# Side-chain preferences at a minibinder interface with a plasmid stabilization protein

The binder covers a largely helical surface of a plasmid stabilization protein from Bacteroidota, where nonpolar side chains lie among charged and polar ones, bordered by a strand. All structures and outcomes described here are computed predictions, and none comes from an experiment.

The target sequence, possibly a single domain of the protein, is: MNIEIRKSFEKDALRLPAPMQVQLSKLIETLIQAKQLSEISSCKKLSGYKNAYRIRMGTYRIGFLFEKETIELVRVLGRKEIYRYFP

The starting minibinder, of 83 residues, is: MSPEEIFRLVEAAMRGDEEAFRRLARADGVNPDDVKPFFELLQRPNPSEEDYREAVRRAGSDGRNEAFAEQLFFLQKMARLRR

Co-folded model of the target and the binder:
């Protein structure tokens, strides 16, 4: 699948602890290779939004928008914080 | 070093700027001369995680070298996905 990164995601990702940055890199490779979202077991659609999803990564959540085979990575934040700022 | 400066140095190193690479290595407490294969990997169009693991084996399994390689793999991935 195609992946795009919003500037907000970039800033969030740089603030992650180093082990989480490594996990994020591996997750992104998985997303690039995947043919559809159903292949991502930790992925969930957010209720009340047309195209908003989240992936669980340890105590962090990755918020993204999905449309026409393109994943736009918007935020990566702690589970208590992500839903204040995403979607 | 600020996140913006880190990305600036990574992008310069990807273009072949060895001084930028050496600054990144020294910032992590790594001797740049010991990890020259990492600089060569940054200049490739799409280095894999396995390429970095092999380079770590060649440079020696020093924990700082390994941590630096993992950070470089992450940073170059982010830099390539920026738009």
């Amino acid at each position: 699948m195609n992946i795009e990164i919003r500037k907000s995601f970039e800033k969030d990702a740089l603030r992650l602890p180093a082990p989480m940055q490594v996990q994020l890199s591996k997750l992104i490779e998985t997303l690039i290779q995947a043919k559809q979202l159903s292949e991502i077991s930790s992925c969930k659609k957010l209720s009340g939004y047309k195209n908003a999803y989240r992936i669980r990564m340890g105590t962090y959540r990755i918020g993204f928008l999905f449309e026409k085979e393109t994943i736009e990575l918007v935020r990566v934040l702690g589970r208590k914080e992500i839903y204040r700022y995403f979607p | 070093m600020s996140p913006e400066e880190i990305f600036r140095l990574v992008e310069a190193a990807m273009r072949g700027d060895e001084e930028a690479f050496r600054r990144l290595a020294r910032a992590d407490g790594v001797n740049p001369d010991d990890v020259k294969p990492f600089f060569e990997l940054l200049q490739r169009p799409n280095p894999s995680e396995e390429d970095y693991r092999e380079a770590v084996r060649r440079a020696g399994s020093d924990g700082r070298n390994e941590a630096f390689a993992e950070q470089l793999f992450f940073l170059q991935k982010m830099a390539r996905l920026r738009r």

The binder's fifth helix supplies most of the starting interface, presenting Glu70, Phe73, Phe74, Lys77, Met78 and Leu81. Its first helix meets target Glu10 and Leu14, and its fourth approaches target Lys26. Each candidate is made from, and compared with, the best design so far, called the parent. Swaps always refer to binder positions.

## The centre of the fifth helix and its surroundings

With F7R and F74L together, interaction with the target is predicted to be essentially unaffected. In the binder's first helix, Phe7 rests on target Glu10 and Leu14, whereas arginine finds no lasting partner. At position 74, leucine keeps target Gln21 and exchanges Ala13 for Ser25, while binder Met78 picks up target Ala13 and Leu14. The swaps may be neutral or may cancel, and the parent stays.

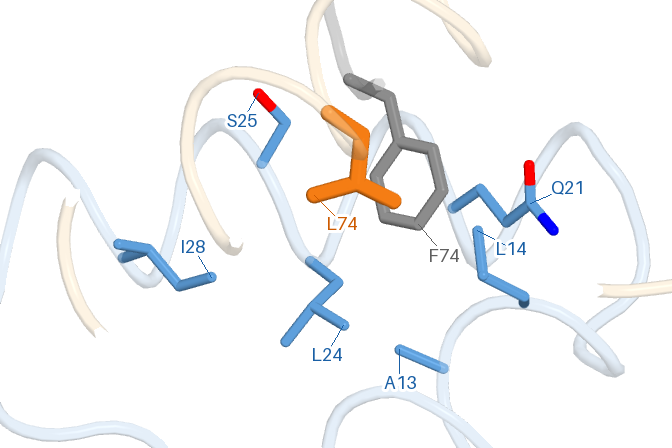
F74L, with the old side chain in gray, the new one in orange and target residues, including Ala13, Gln21 and Ser25, in blue. Only one of the repeated predictions is pictured each time, with dashes for its possible hydrogen bonds; some don't hold up in repeat predictions, and the text doesn't count them.

The pair F7Y and F74W is expected to weaken binding. The parent's phenylalanines cover target Glu10, Leu14, Ala13 and Gln21, but the candidate cannot be placed reliably. Both replacements are larger aromatics, so crowding is plausible, though neither can be singled out.

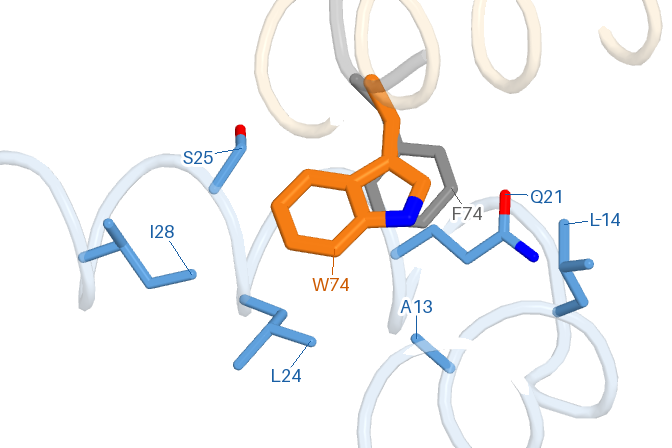
F74W among target Ala13, Leu14, Gln21 and Leu24.

For F74N, the predicted takeaway is that binding deteriorates. A small polar amide replaces the ring lying against target Ala13 and Gln21, and no dependable bound arrangement emerges. This suggests that the site needs nonpolar bulk.

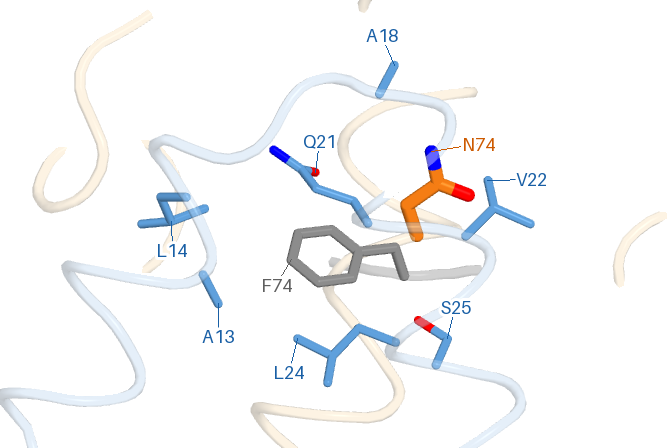
F74N near target Ala13, Gln21 and Val22.

Per the model, F73H probably does not alter affinity for the target. Phe73 lies on target Ser25, which histidine does not consistently touch. Elsewhere, binder Glu70 leaves target Val22, while binder Pro3 and Glu4 engage target Lys11, the latter through a salt bridge. Either these gains compensate or the original ring contributes little. The swap is not kept.

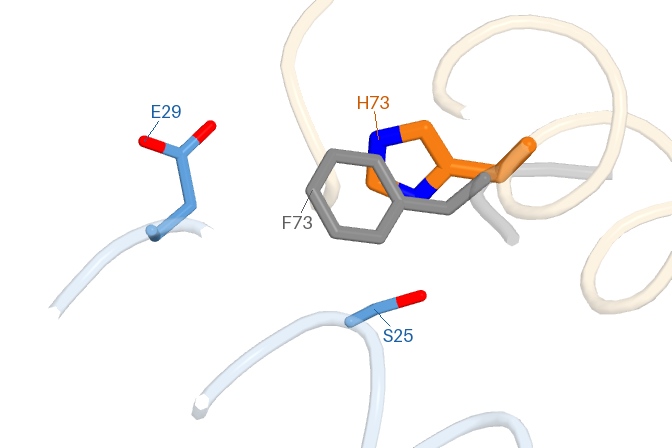
F73H beside target Ser25 and Glu29.

Under the R53W variant, interaction with the target is predicted to be disfavoured. Arg53, in the binder's fourth helix, sits near the similarly charged target Lys26. Removing that repulsion might seem helpful, yet the tryptophan candidate has no well-defined placement. The contacts do not explain this result.

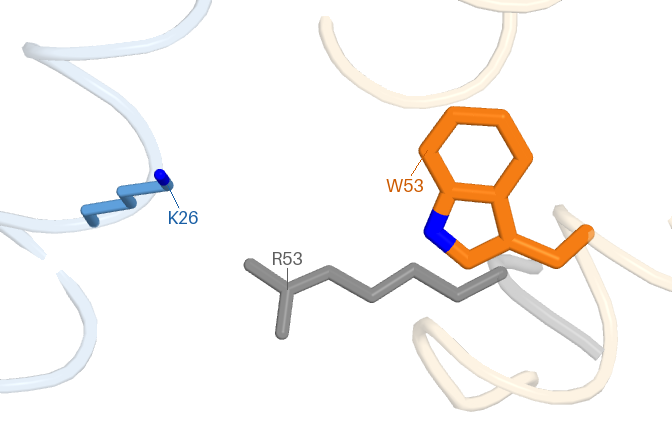
R53W beside target Lys26.

F74Y is expected to weaken binding. Tyrosine adds only a hydroxyl to the ring that meets target Ala13 and Gln21, but the binder's position becomes uncertain. The site may lack either room for that group or a hydrogen-bond partner to repay its burial.

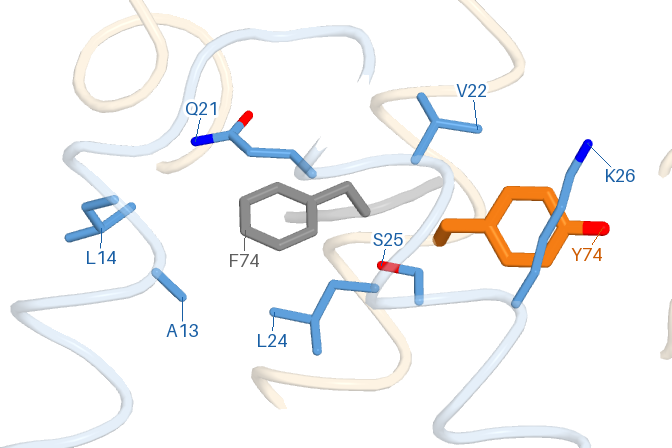
F74Y among target Ala13, Gln21, Leu24 and Ser25.

For F7L with F74W, the computed verdict is that binding deteriorates. Leucine keeps position 7 nonpolar opposite target Glu10 and Leu14, but the complex is too uncertain to assign new contacts. Tryptophan at 74 is common to this candidate and the earlier one with F7Y, which casts suspicion on its bulk without isolating it.

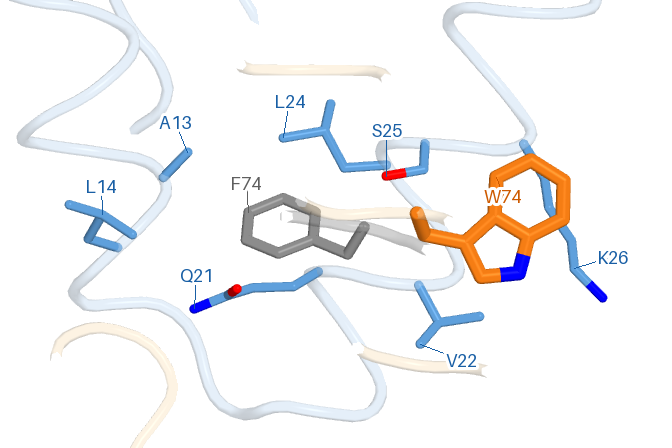
F74W near target Ala13, Gln21, Val22 and Ser25.

According to the model, F74S probably lowers affinity. Serine is small and polar, a poor substitute for the ring against target Ala13 and Gln21, and the binder finds no settled orientation. As with asparagine, lost hydrophobic packing is the likely cause.

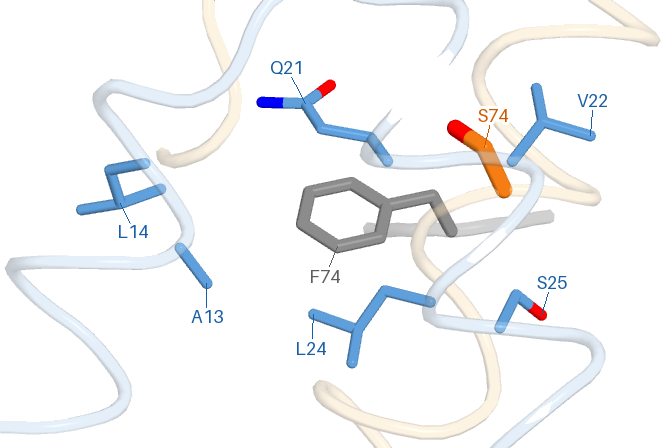
F74S among target Ala13, Gln21 and Leu24.

With F74L alone, interaction with the target is predicted to be favoured, and this candidate becomes the parent. Leucine gives up target Ala13 but fits against Gln21, Leu24 and Ser25, and its backbone forms a hydrogen bond to Ser25. Binder Leu75 gains target Leu14 as binder Phe7 loses it. A branched aliphatic side chain apparently suits this site better than a flat ring. The result also implies that F7R offsets the benefit in the first candidate.

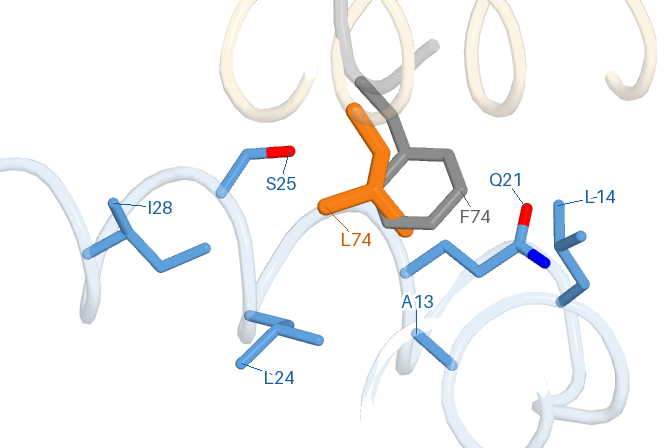
F74L among target Gln21, Leu24 and Ser25.

## The fifth helix and its charged borders

R82H is expected to weaken binding greatly. Arg82, in the binder's terminal loop, lies along target Glu10 and forms a salt bridge with it, whereas the histidine candidate cannot be positioned with confidence. Shorter and mostly uncharged, histidine probably cannot sustain that pairing.

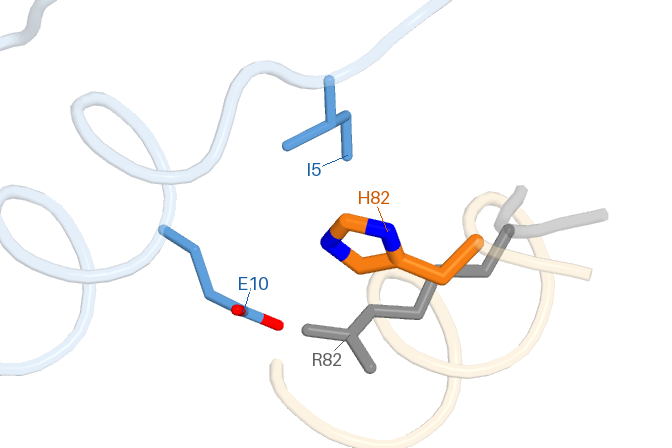
R82H beside target Ile5 and Glu10.

The takeaway for Q71R is that modelled binding deteriorates. Both glutamine and arginine only graze target Leu14 and Gln21 from the fifth helix. The losses lie elsewhere: binder Glu49 loses its salt bridge to target Lys26, and target Ser25 loses its packing with binder Phe73 and its hydrogen bond to binder Leu74. The long cationic side chain may therefore act indirectly, by shifting how the binder sits.

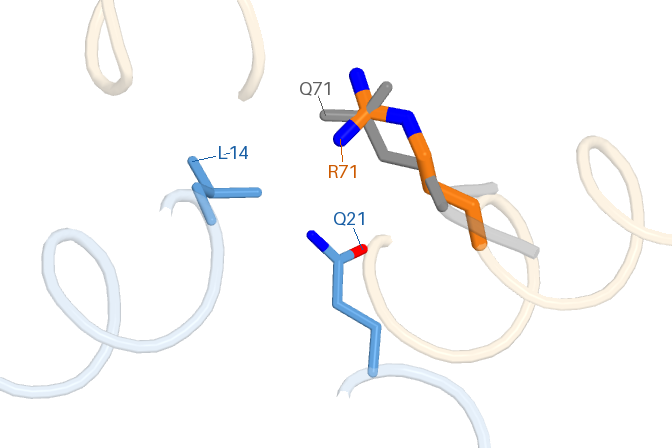
Q71R near target Leu14 and Gln21.

Per the model, F73W probably boosts affinity by a large margin, and it is carried forward. Where phenylalanine reaches only target Ser25, tryptophan spans Ser25, Lys26 and Glu29, although binder Leu81 parts from target Ile32. Lysine and glutamate have nonpolar stems beneath their charged tips, and the broad indole plausibly gains by covering them.

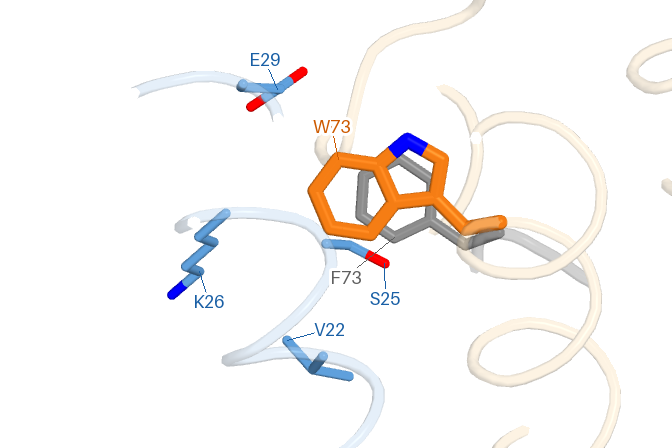
F73W beside target Val22, Ser25, Lys26 and Glu29.

With E4Q and L74Y, interaction is predicted to be strongly disfavoured. In the parent, Glu4 of the first helix forms a salt bridge with target Lys7, while Leu74 touches target Gln21 and Leu24 and hydrogen-bonds to Ser25. The candidate has no trustworthy bound structure. Tyrosine at 74 is already unfavourable on its own in the starting design, but the lost charge may also contribute.

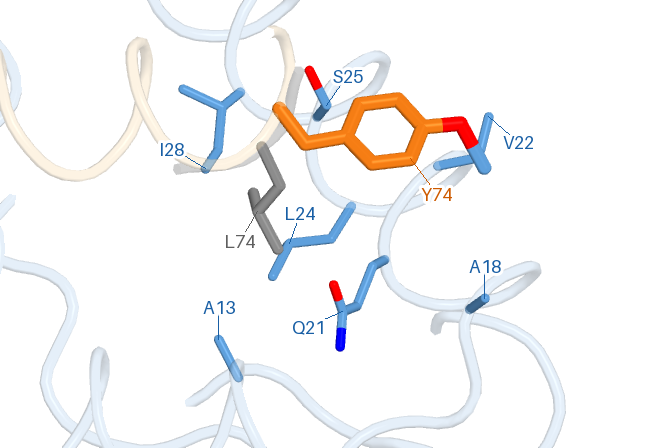
L74Y among target Gln21, Leu24, Ser25 and Ile28.

## The start of the fifth helix and the wider contact face

R58A with E70W is expected to improve binding greatly, and both swaps enter the parent. Position 58, in the fourth helix, has no persistent target contact as either residue. At position 70, glutamate touches target Val22, whereas tryptophan covers both Ala18 and Val22. Binder Trp73 and Lys77 meanwhile stop packing against target Glu29. Replacing a carboxylate with an indole over a nonpolar patch is an attractive explanation, but no candidate separates the two swaps.

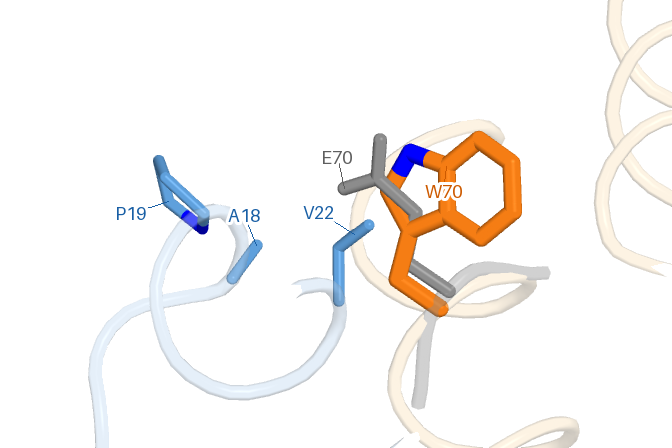
E70W beside target Ala18, Pro19 and Val22.

For F7A with A67L, the prediction is that binding deteriorates sharply. Alanine removes the ring resting on target Glu10, while leucine enlarges a fifth-helix residue that only brushes target Ala18. No reliable placement results. Lost packing, new crowding or both could be responsible.

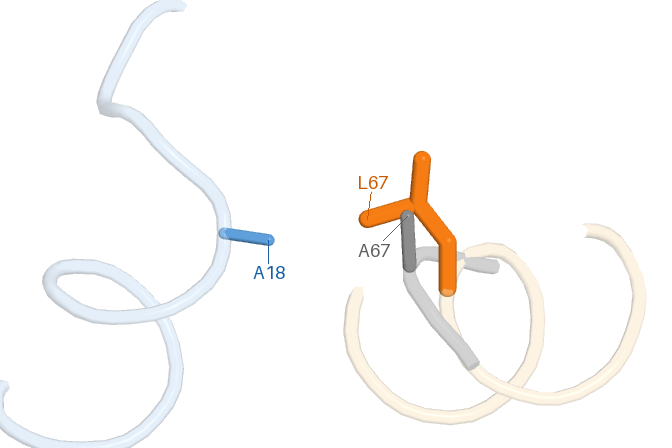
A67L beside target Ala18.

In the model, L74Q with M78F probably lowers affinity substantially. In the parent, Leu74 meets target Gln21 and Leu24, and Met78 nestles against target Ile5, Phe9 and Ala13. The candidate sits differently: Gln74 moves to target Ile3 and Glu4 and hydrogen-bonds to the Ile5 backbone, while Phe78 lies on target Ser25, Ile28, Glu29 and Ile32. A polar amide and a rigid ring together seem incompatible with the original fit, and the new contacts do not compensate.

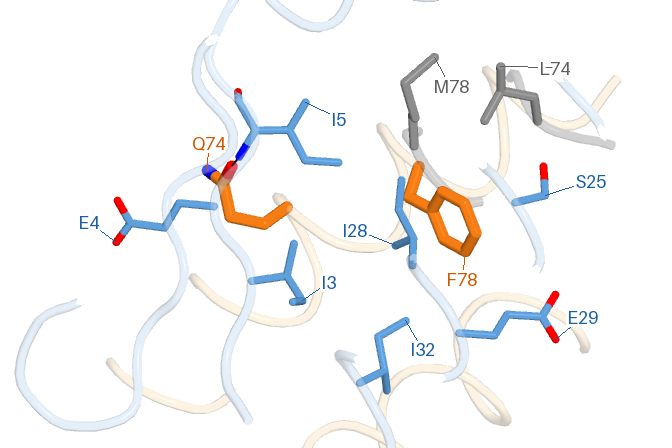
L74Q and M78F with target Ile3, Glu4, Ile5, Ser25, Ile28, Glu29 and Ile32.

Under the W73S variant, interaction is predicted to be strongly disfavoured. Tryptophan covers target Ser25 and Lys26, whereas serine scarcely reaches Ser25. Binder Gln71 and Leu74 gain some packing, but binder Arg53 comes close to the like charge of target Lys26. This supports the inference that broad coverage gives tryptophan its advantage here.

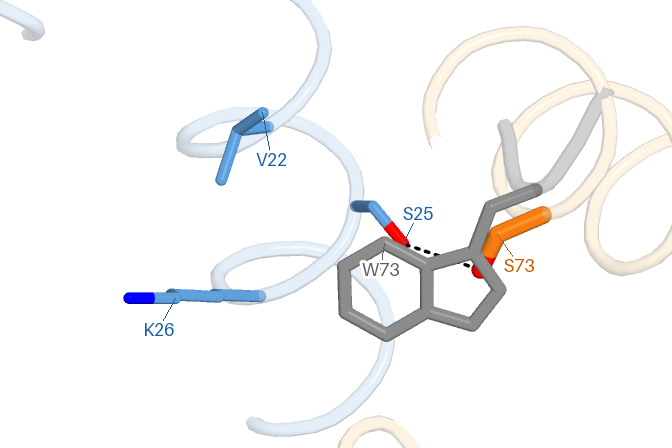
W73S beside target Val22, Ser25 and Lys26.

E49N with R82V is expected to weaken binding greatly. These swaps remove the charges that pair binder Glu49 with target Lys26 and binder Arg82 with target Glu10, and the resulting complex is poorly defined. Given the result for R82H, losing arginine may be enough, leaving the contribution of Glu49 unresolved.

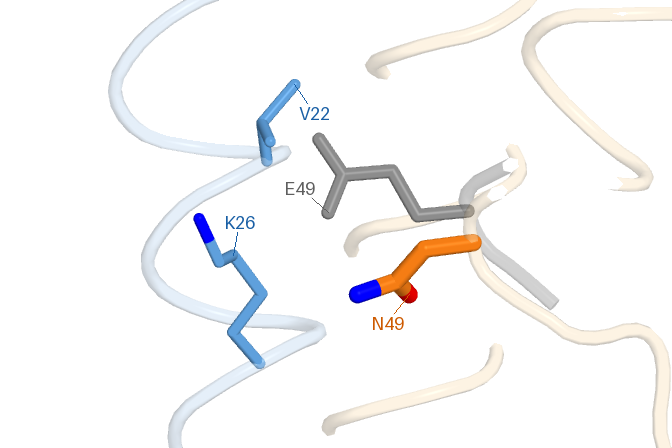
E49N, laid onto the parent's pose, near target Val22 and Lys26.

## The interface as a whole

The best design carries R58A, E70W, F73W and F74L, and is predicted to bind far better than the start, with a confidently modelled interface.

Its sequence is: MSPEEIFRLVEAAMRGDEEAFRRLARADGVNPDDVKPFFELLQRPNPSEEDYREAVRAAGSDGRNEAFAWQLWLLQKMARLRR

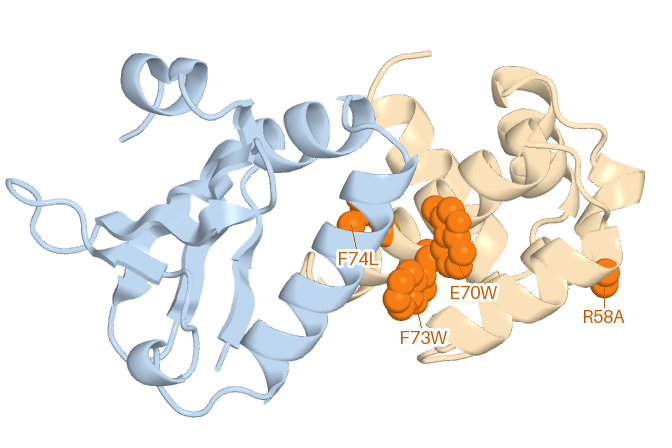
The whole final complex, with the target in pale blue, the binder in pale orange and side chains that differ from the start as orange spheres.

The predictions favour a binder whose fifth helix carries the interface, with a compact nonpolar residue beside broad aromatic ones. At position 74, against target Gln21 and Leu24, they prefer leucine to phenylalanine, and every candidate with a polar or larger aromatic residue there fares worse. At position 73 they favour tryptophan across target Ser25 and Lys26. Tryptophan at 70 also appears to suit target Ala18 and Val22, although its evidence is shared with R58A. Binder Leu75, Met78 and Leu81 extend the nonpolar face, and Pro3, Ile6 and Phe7 add packing around target Glu10, Lys11 and Leu14.

At the borders, the predictions favour complementary charge, most clearly binder Arg82 opposite target Glu10. Binder Glu49 and Lys77 also pair with target Lys26 and Glu29 respectively, though neither is tested alone. R53W and Q71R are disfavoured despite little direct contact at those positions, and replacing binder Phe7, Ala67 or Met78 calls for caution, on evidence from paired swaps only.